Reading mutations in a minibinder against a bacterial RNase H domain

The target, a bacterial RNase H type-1 domain-containing protein: MTQIEELVIYSDGASRGNPGEGGAGVVFEDGNGKEITTIQRYLGLVTNNVAEYQALLIGLEAAQEFHAKKIRIFLDSELVVKQLNGEYKVKNSNLKPLFDLIRSALSRFEAFEISHIPREKNNRADALANAAIDDHIGYLPLHG

The starting binder, 64 residues long: DHQEHVPFPDDSEDDEASAAARAFMKEFLREMLERLKRNIAKGGSPADRELIEILERMLEALDQ

This is the structural model for those sequences.
Amino acid sequence: MTQIEELVIYSDGASRGNPGEGGAGVVFEDGNGKEITTIQRYLGLVTNNVAEYQALLIGLEAAQEFHAKKIRIFLDSELVVKQLNGEYKVKNSNLKPLFDLIRSALSRFEAFEISHIPREKNNRADALANAAIDDHIGYLPLHG
Amino acid sequence: DHQEHVPFPDDSEDDEASAAARAFMKEFLREMLERLKRNIAKGGSPADRELIEILERMLEALDQ
């Protein structure tokens, strides 16, 4: 049983097309910024925004095993951050159910914080998401 | 007039759901539901019950 007072999550959802082959990357850190573990998972055919929501859900589901009281979440999608923080309404029929699941999953924490970060500060999660896609369908050579 | 009409940026970067995209969404939700049910069997929380109920409703809707 792992016990963490504050858990930090970085997540990123990637898709190759909109919709396209999707992947999720999640990085878990403790409150001192030390990486604990990571997740990468192939998502199948998804849009960019669905991939972002599914990646966070994967992270929140896995977060249960840490028994953390507080969670801090970092995403590089301003739209998703604003939707989750209540600044934007969610009306998209594919996003609303995922939004509801995330809100319910967050209710188990005594405190949570969701913040936007620049894409260049989310490189680790992005790499995991892309690795999940590449590992599933094979890495395609870079071509012009 | 109630809060359903919201003056906010449009999130209509809509998934034009294909049969394949819908199947992947169903599989994602089904796997999460099964894992959550296993966790409940080991001891759960009120949040776990709420998640299960939401997931069950979503899967029923997607089975239409």
């Amino acid at each position: 049983m792992t016990q963490i007072e504050e858990l930090v999550i970085y997540s990123d959802g990637a898709s190759r097309g909109n919709p396209g082959e999707g992947g999720a990357g999640v990085v878990f850190e403790d409150g001192n910024g030390k990486e604990i573990t990571t997740i990468q998972r192939y998502l199948g055919l998804v849009t960019n925004n669905v991939a972002e929501y599914q990646a966070l859900l994967i992270g929140l589901e896995a977060a249960q095993e840490f028994h953390a009281k507080k969670i801090r979440i970092f995403l590089d999608s301003e739209l998703v951050v604003k939707q989750l923080n209540g600044e934007y309404k969610v009306k998209n029929s594919n996003l609303k159910p995922l939004f509801d699941l995330i809100r319910s999953a967050l209710s188990r924490f005594e405190a949570f914080e969701i913040s936007h970060i620049p894409r260049e500060k989310n490189n680790r999660a992005d790499a995991l998401a892309n690795a999940a896609i590449d590992d599933h369908i094979g890495y395609l050579p870079l071509h012009g | 007039d109630h809060q359903e009409h919201v003056p906010f940026p449009d999130d209509s970067e809509d998934d034009e759901a294909s049969a394949a995209a819908r199947a992947f969404m169903k599989e994602f939700l089904r796997e999460m539901l099964e894992r959550l049910k296993r966790n409940i069997a080991k001891g759960g929380s009120p949040a776990d019950r709420e998640l299960i109920e939401i997931l069950e409703r979503m899967l029923e809707a997607l089975d239409q």

The site centers on target helices bearing Leu57, Ile58, Leu98 and Leu101, with Glu61, Glu65 and Arg108 nearby. A strand carrying Leu45 and a loop from Tyr88 to Asn94 flank it. The binder has an N-terminal loop followed by two helices.

All structures and changes in binding here come from computation, not experiment. Each variant is compared with the parent, the best design so far. Mutations are always in the binder, and the residues they contact are the target's.

The first variant combines Ala20Glu, Phe28Asp and Leu51Arg. Ala20 grazes target Leu45, Phe28 rests against Gln54, Leu57, Ile58 and Leu98, and Leu51 meets Ser104 and Ala105. The result is a large predicted loss, with no reliable docking. Burying a carboxylate among greasy side chains is a likely cause, though the other new charges could contribute.

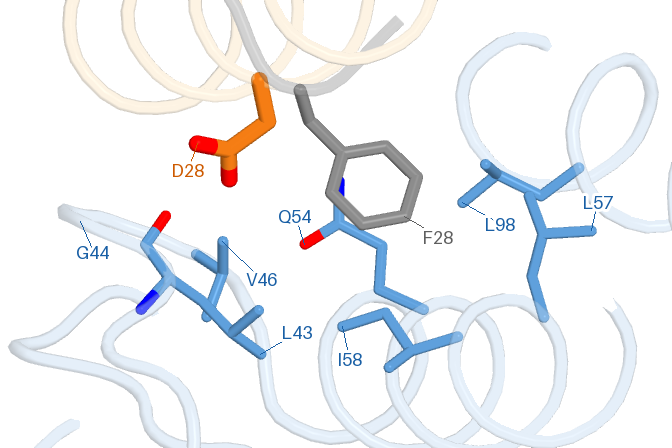
Phe28Asp near target Gln54, Leu57, Ile58 and Leu98, with the old side chain gray, the new one orange and target residues blue. These views use one predicted model apiece and draw its polar contacts as dashes; the discussion ignores those that don't recur across predictions.

Next come Met25Asn, Leu29Thr and Ile54Leu. Met25 sits against target Leu98, Leu29 brushes Leu98 and Leu101, and Ile54 leans on Leu101. This also brings a large predicted loss and an uncertain placement. Asparagine and threonine are shorter and more polar than what they replace, and probably cover the target's leucines poorly.

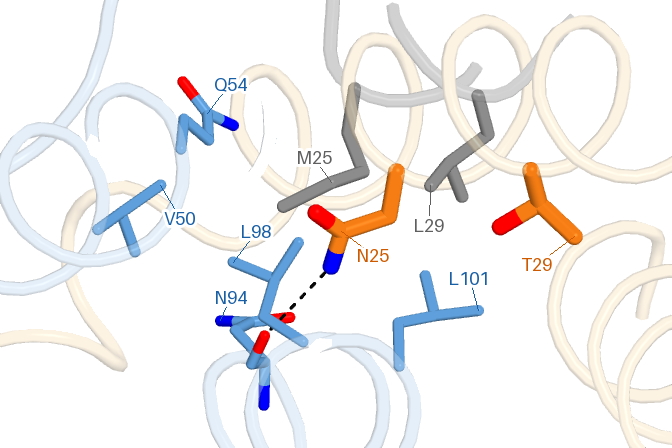
Met25Asn and Leu29Thr near target Val50, Leu98 and Leu101.

Another variant carries Phe24Tyr, Phe28Ile, Leu36Asn and Ala47Asp. Phe24 lies on target Gly44 and Leu45, Phe28 occupies the central patch, Leu36 skims Glu61 and Gln64, and Ala47 meets Arg108. The predicted loss is large, and no convincing complex forms. Isoleucine may fill the patch less well than a ring, but the four effects cannot be separated.

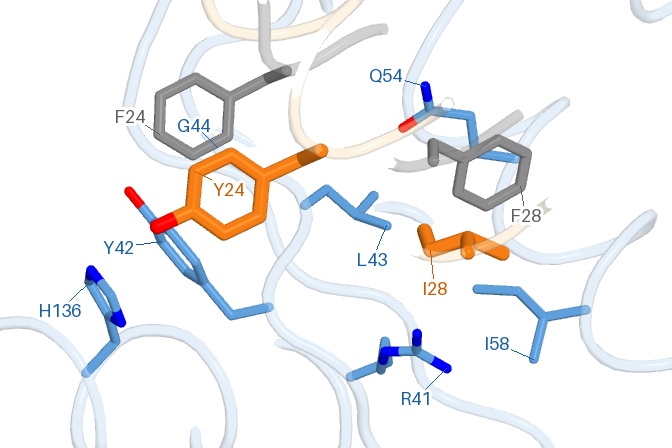
Phe28Ile and Phe24Tyr near target Leu43, Gly44, Gln54 and Ile58.

Phe28Trp, Leu29Ile and Leu55Tyr change the central ring and two leucines that touch target Leu101, Leu29 only lightly. Predicted binding is about unchanged, so the starting design remains the parent. The binder docks differently: Trp28 hydrogen bonds to the target's Leu57 backbone and reaches Glu61, Leu101 and Ala105, Ile29 meets Leu101, and Tyr55 hydrogen bonds to Ser104. The surface seems able to accommodate larger aromatics through rearrangement.

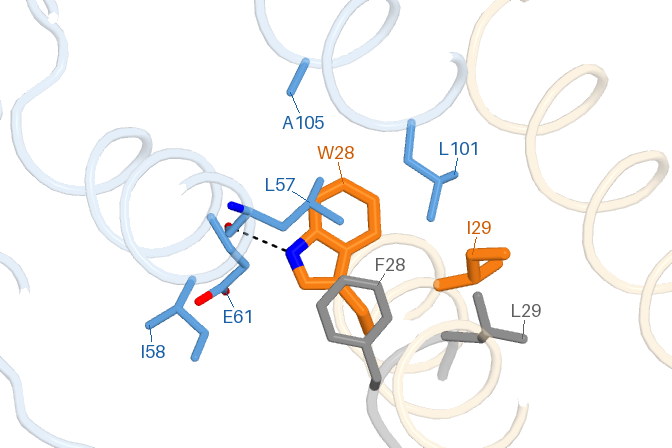
Phe28Trp and Leu29Ile near target Leu57, Glu61 and Leu101, with the old binder overlaid on the new pose.

Ala47Phe, Glu50Gln, Ile54Leu and Met58Phe all fall in the second helix. Ala47 touches target Arg108, Glu50 grazes Ser104, Ile54 meets Leu101, and Met58 covers Pro97 and Leu101. They give a predicted gain, and all four carry forward into a new parent. Phe47 spans the target's Ser107 and Arg108, Phe58 extends to Asp100, Leu54 keeps Leu101, and Gln50 stays peripheral. Binder Met25 also picks up target Val50. Broader coverage of the target helix plausibly explains the gain, although no mutation is tested alone.

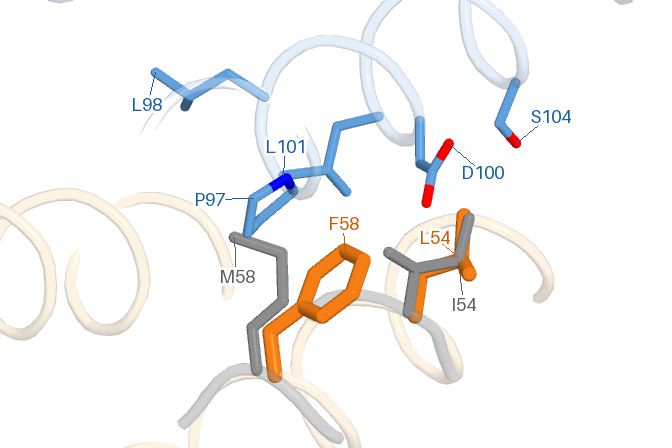
Met58Phe and Ile54Leu near target Pro97, Asp100 and Leu101.

On this parent come Pro7Gln, Glu13Thr, Phe47Tyr and Leu55Phe. Pro7 has no stable partner, Glu13 brushes target Thr47 and Asn92, Phe47 covers Ser107 and Arg108, and Leu55 meets Leu101. A large predicted loss follows, without a dependable pose. The contacts do not explain it, and bulk alone is a weak argument, since tyrosine was tolerated at binder position 55.

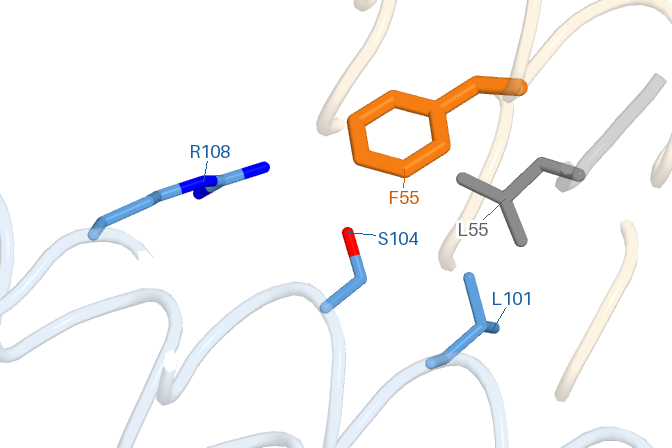
Leu55Phe near target Leu101, Ser104 and Arg108.

Gln3Asp, Glu4Ala, Pro7Glu and Asp11Gly alter the binder's loop. Of the old residues, only Asp11 has a steady contact, with target Asn92. There is no appreciable predicted change. Gly11 loses that contact, Glu7 makes none, and Asp3 and Ala4 just reach target Lys89, suggesting that these positions contribute little.

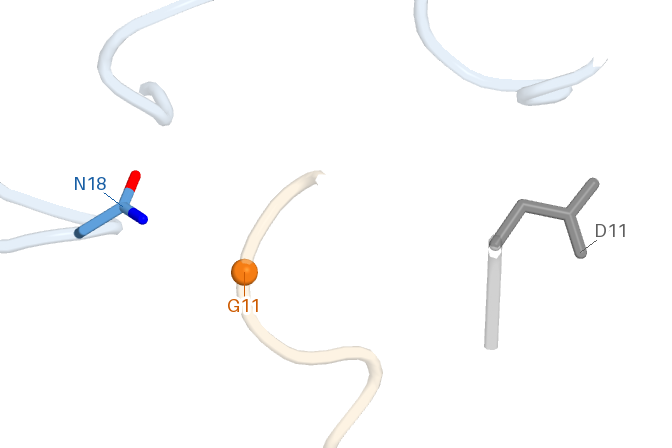
Asp11Gly near target Asn18, with the old binder overlaid on the new pose.

Glu4Ala returns with His5Asn and Arg35Ala. The two loop residues have no lasting partners, while Arg35 forms a salt bridge with target Glu61, close to the like-charged Arg41. The outcome is a predicted loss. Ala4 now touches target Tyr88, Asn5 stays free, and Ala35 hardly reaches Glu61. Since Glu4Ala was tolerated before, the missing salt bridge is the leading suspect.

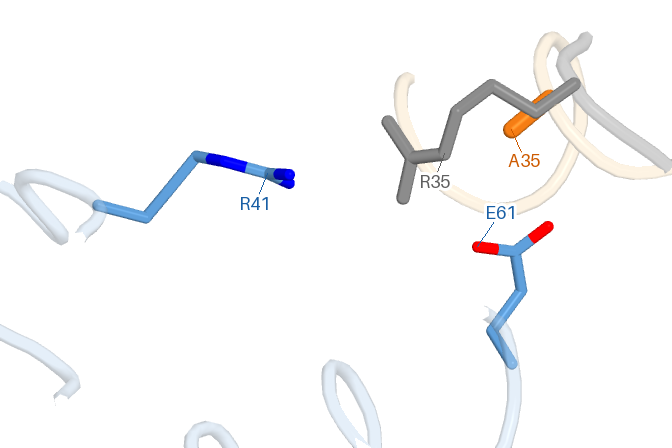
Arg35Ala near target Arg41 and Glu61.

His2Arg, Pro7Ala and Leu29Thr replace two loop residues without steady contacts and a leucine that skims target Leu98 and Leu101. The predicted loss is large, leaving the docking unresolved. Leu29Thr has now appeared in two such losses, whereas isoleucine was tolerated there. Perhaps this position supports the binder's own hydrophobic core, and threonine also favors a helix less than leucine does.

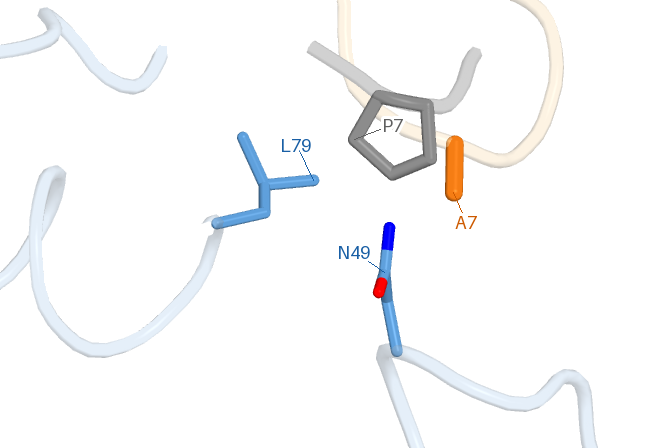
Pro7Ala near target Asn49 and Leu79.

With Phe8Gln, Pro9Val and Glu13Phe, the only old contact at stake is Glu13's faint one with target Thr47 and Asn92. Predicted binding holds level. Gln8 settles against target Lys91, while Val9 and Phe13 find no regular partner, as might be expected of a loosely held loop.

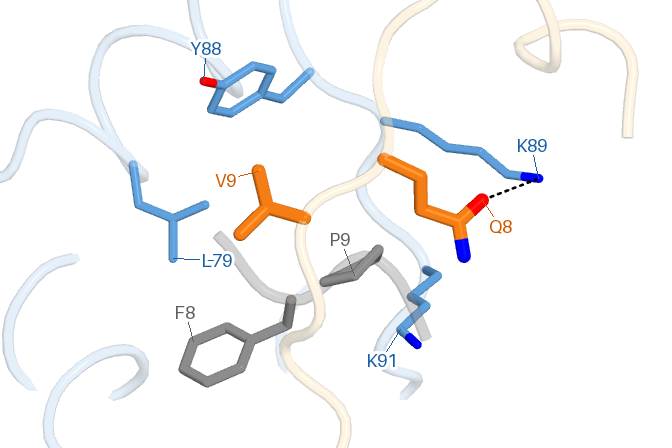
Phe8Gln and Pro9Val near target Tyr88, Lys89 and Lys91, with the old binder overlaid on the new pose.

Gln3Trp, Met25Phe, Leu36Thr and Phe58Val are tried together. Gln3 is free, Met25 contacts target Val50, Asn94 and Leu98, Leu36 grazes Glu61 and Gln64, and Phe58 covers Pro97, Asp100 and Leu101. This produces a predicted loss. Phe25 meets the target's Gln54 and Leu98, Val58 gives up Asp100, and Trp3 and Thr36 make no steady contact. The pose shifts, taking binder Phe24 off target Leu45 and binder Phe28 off Gln54 and Leu98. A rigid ring at 25 may displace its neighbors, or valine may be too small at 58.

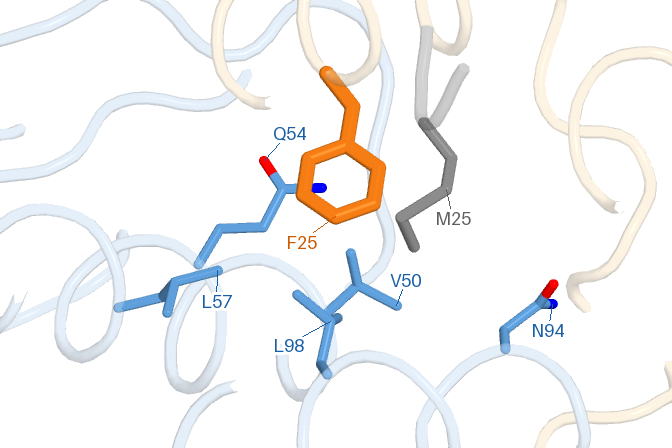
Met25Phe near target Val50, Gln54, Asn94 and Leu98.

Asp1Glu, Glu4Lys and Asp11Asn vary the loop's charges at positions where only Asp11 touches the target, at Asn92. The prediction is essentially neutral. The pose shifts and none of the new residues holds a contact, so these particular charges appear dispensable.

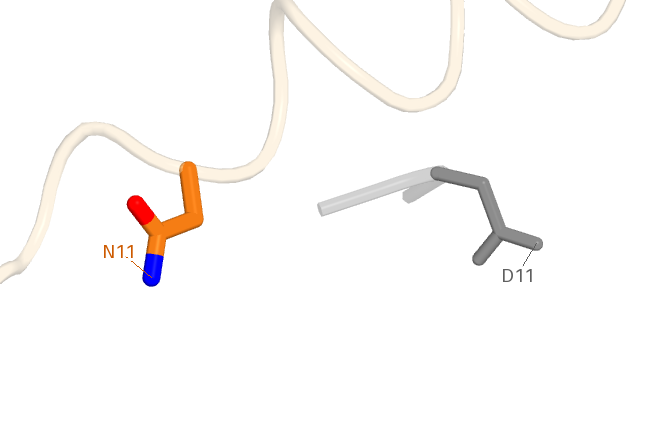
Asp11Asn, with the old binder overlaid on the new pose and no target residue near enough to draw.

Now consider Ala21Gln, Asn39Arg and Phe58Ile. Ala21 and Asn39 only just reach target Leu45 and Gln64, respectively, while Phe58 lies across Pro97, Asp100 and Leu101. The combination yields a predicted gain and becomes the parent. Gln21 nestles against the target's Pro19 and Leu45, and Arg39 hydrogen bonds to Gln64 and forms a salt bridge with Glu65. Ile58 retains Pro97 and Leu101. Binder Phe28 trades target Leu98 for Leu43, and binder Met25 lets go of Val50. Longer side chains at 21 and 39 probably bridge gaps at both ends of the first helix, though credit belongs to the set.

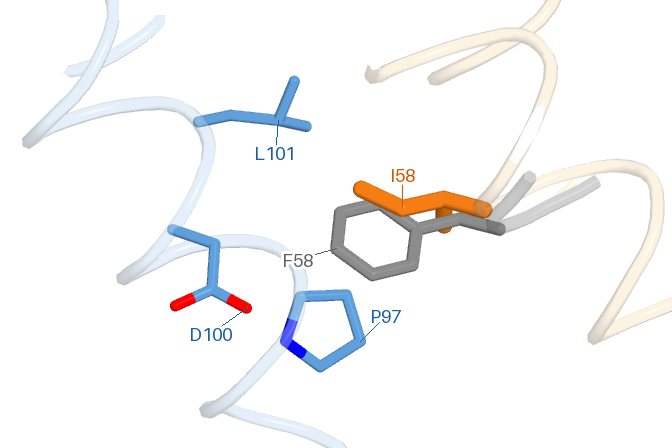
Phe58Ile near target Pro97, Asp100 and Leu101.

Pro9Leu, Asp11Tyr, Gln21Met and Phe24His follow. Pro9 is free, but in this parent Asp11 hydrogen bonds to target Gln83 and the Lys91–Asn92 stretch. Gln21 touches Pro19 and Leu45, and Phe24 covers Gly44 and Leu45. No clear predicted gain or loss emerges. In a shifted pose, Leu9 and Tyr11 lack partners, Met21 extends to target Val46 and Thr47, and His24 keeps the old ring's contacts. Extra packing might offset the lost hydrogen bonds, or those bonds may matter little.

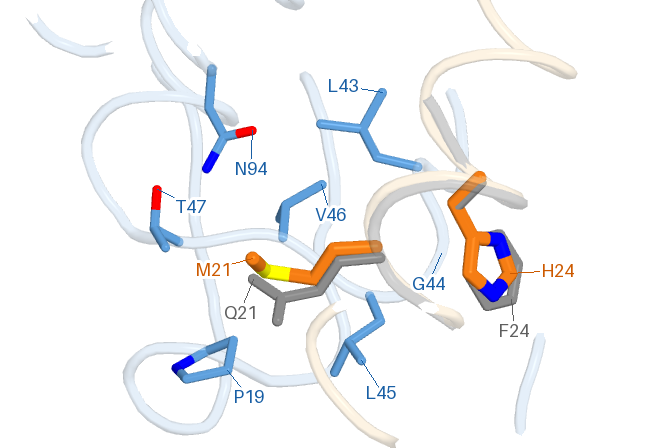
Gln21Met and Phe24His near target Pro19, Gly44, Leu45 and Thr47.

Phe24His appears again with Ala17Met and Leu51Met. Besides Phe24's contact with the target strand, Ala17 brushes Asn94 and Leu51 meets Leu101. Predicted binding again stays about the same. Met17 lies against target Asn94, His24 adds a hydrogen bond to the Leu45 backbone, and Met51 spreads to Ser104 and Ala105. The new contacts may simply repay the cost of ordering flexible methionines and stripping water from histidine.

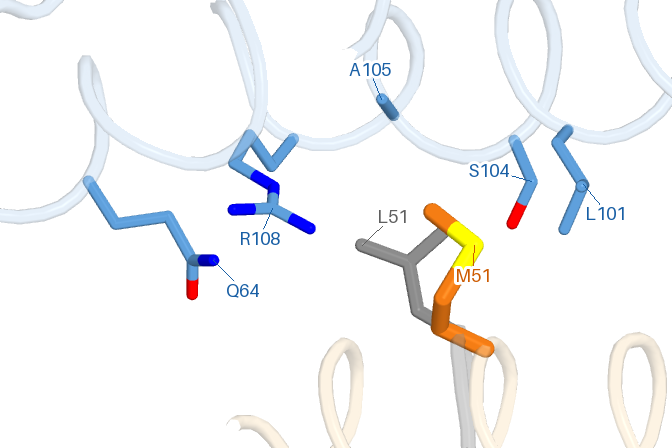
Leu51Met near target Leu101, Ser104 and Ala105.

In the variant with Asp15Glu, Leu36Gly, Asp48Phe and Leu54Met, the old Asp15 hydrogen bonds to target Ser93, Leu36 and Asp48 graze Gln64, and Leu54 covers Asp100 and Leu101. The predicted effect is negligible. Glu15 loses the Ser93 bonds and Gly36 touches nothing steadily, while Phe48 meets target Gln64 and Met54 adds Ser104. Small losses and gains may cancel.

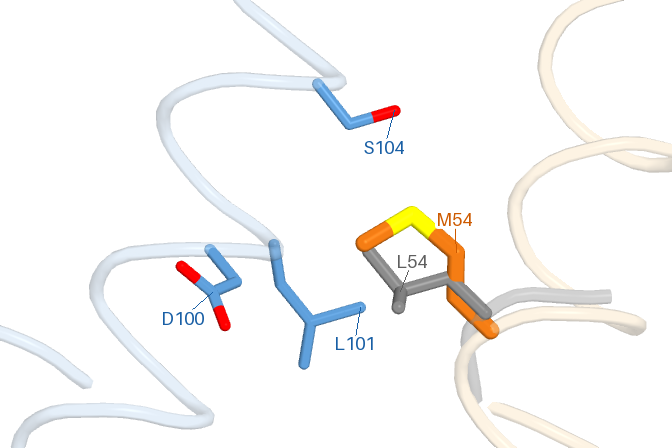
Leu54Met near target Asp100, Leu101 and Ser104.

Asp15Ala, Arg35Tyr, Asp48Ser and Ile58Tyr replace, in order, the hydrogen bonds to target Ser93, the Glu61 salt bridge, a light touch on Gln64, and packing against Pro97 and Leu101. The result is a predicted loss. Ala15 has no partner, while Tyr35, Ser48 and Tyr58 hydrogen bond to target Glu65, Gln64 and Asp100, respectively. Tyr58 also leaves Leu101. Exposed hydrogen bonds probably compensate poorly for a charge pair and hydrophobic contact, which fits the earlier loss with Arg35Ala.

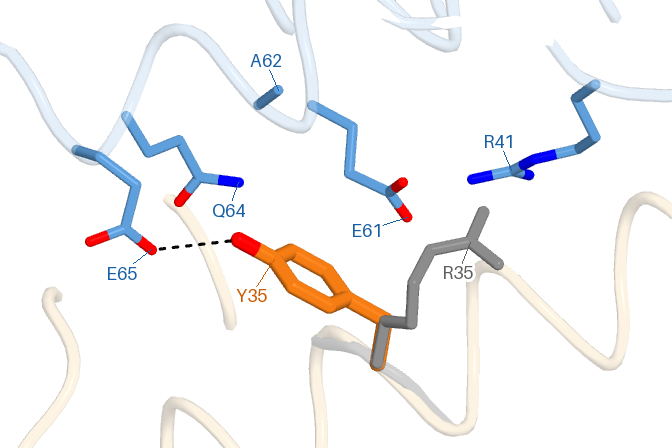
Arg35Tyr near target Arg41, Glu61 and Glu65.

Val6Leu, Ala17Met and Lys42Arg lengthen peripheral residues. Val6 skims target Tyr88, Ala17 skims Asn94, and Lys42 has no steady partner. There is no meaningful predicted change, and the parent stays. Leu6 and Met17 sit more fully against those same partners, and Arg42 forms a salt bridge with target Glu65. Binder Arg39 already pairs with that glutamate in the parent, so another arginine may add little.

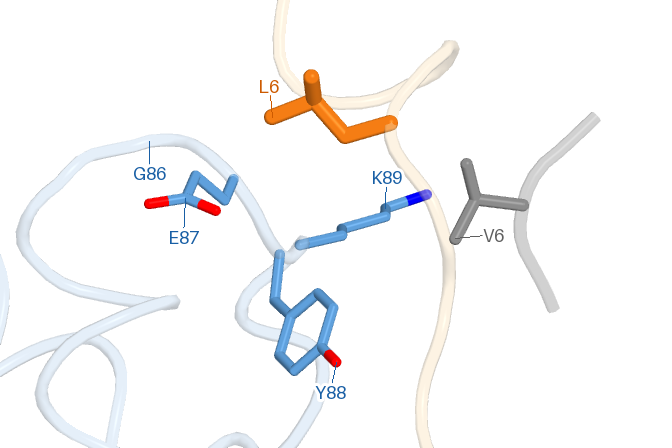
Val6Leu near target Tyr88 and Lys89, with the old binder overlaid on the new pose.

The best design overall carries Ala21Gln, Asn39Arg, Ala47Phe, Glu50Gln, Ile54Leu and Met58Ile, the last by way of phenylalanine. It shows a large predicted gain over the start, with a confidently modelled interface.

Its sequence: DHQEHVPFPDDSEDDEASAAQRAFMKEFLREMLERLKRRIAKGGSPFDRQLIELLERILEALDQ

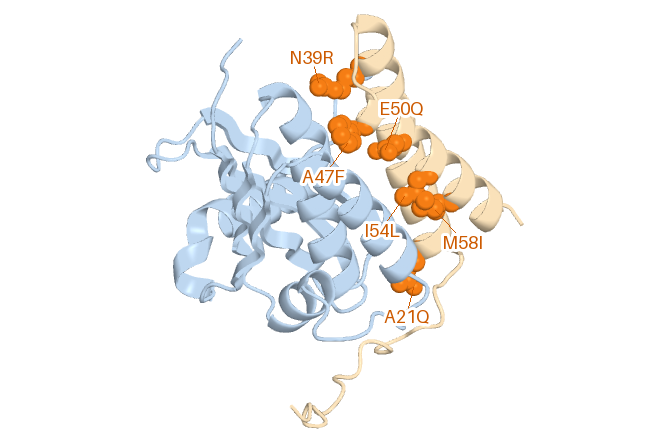
The final complex, with the target pale blue, the binder pale orange and side chains that differ from the start as orange spheres.

For this target, the predictions favor a hydrophobic center, bearing in mind that every mutation was judged in company. Binder position 28 suits a large aromatic against target Leu57 and Ile58, and position 25 a flexible methionine against Leu98. Position 24 takes phenylalanine or histidine over the target strand, and Met32 covers target Leu57 and Glu61. Binder positions 51, 54, 55 and 58 favor nonpolar side chains around target Leu101, with isoleucine or phenylalanine at 58.

At the rim, the predictions favor arginines at binder positions 35 and 39, facing target Glu61 and Glu65, a longer side chain at 21 reaching Pro19 and Leu45, and phenylalanine at 47 against Arg108. They argue against charged or small polar residues in the center, threonine at binder position 29, and giving up Arg35. Additional contacts from the binder's loop bring no evident predicted benefit.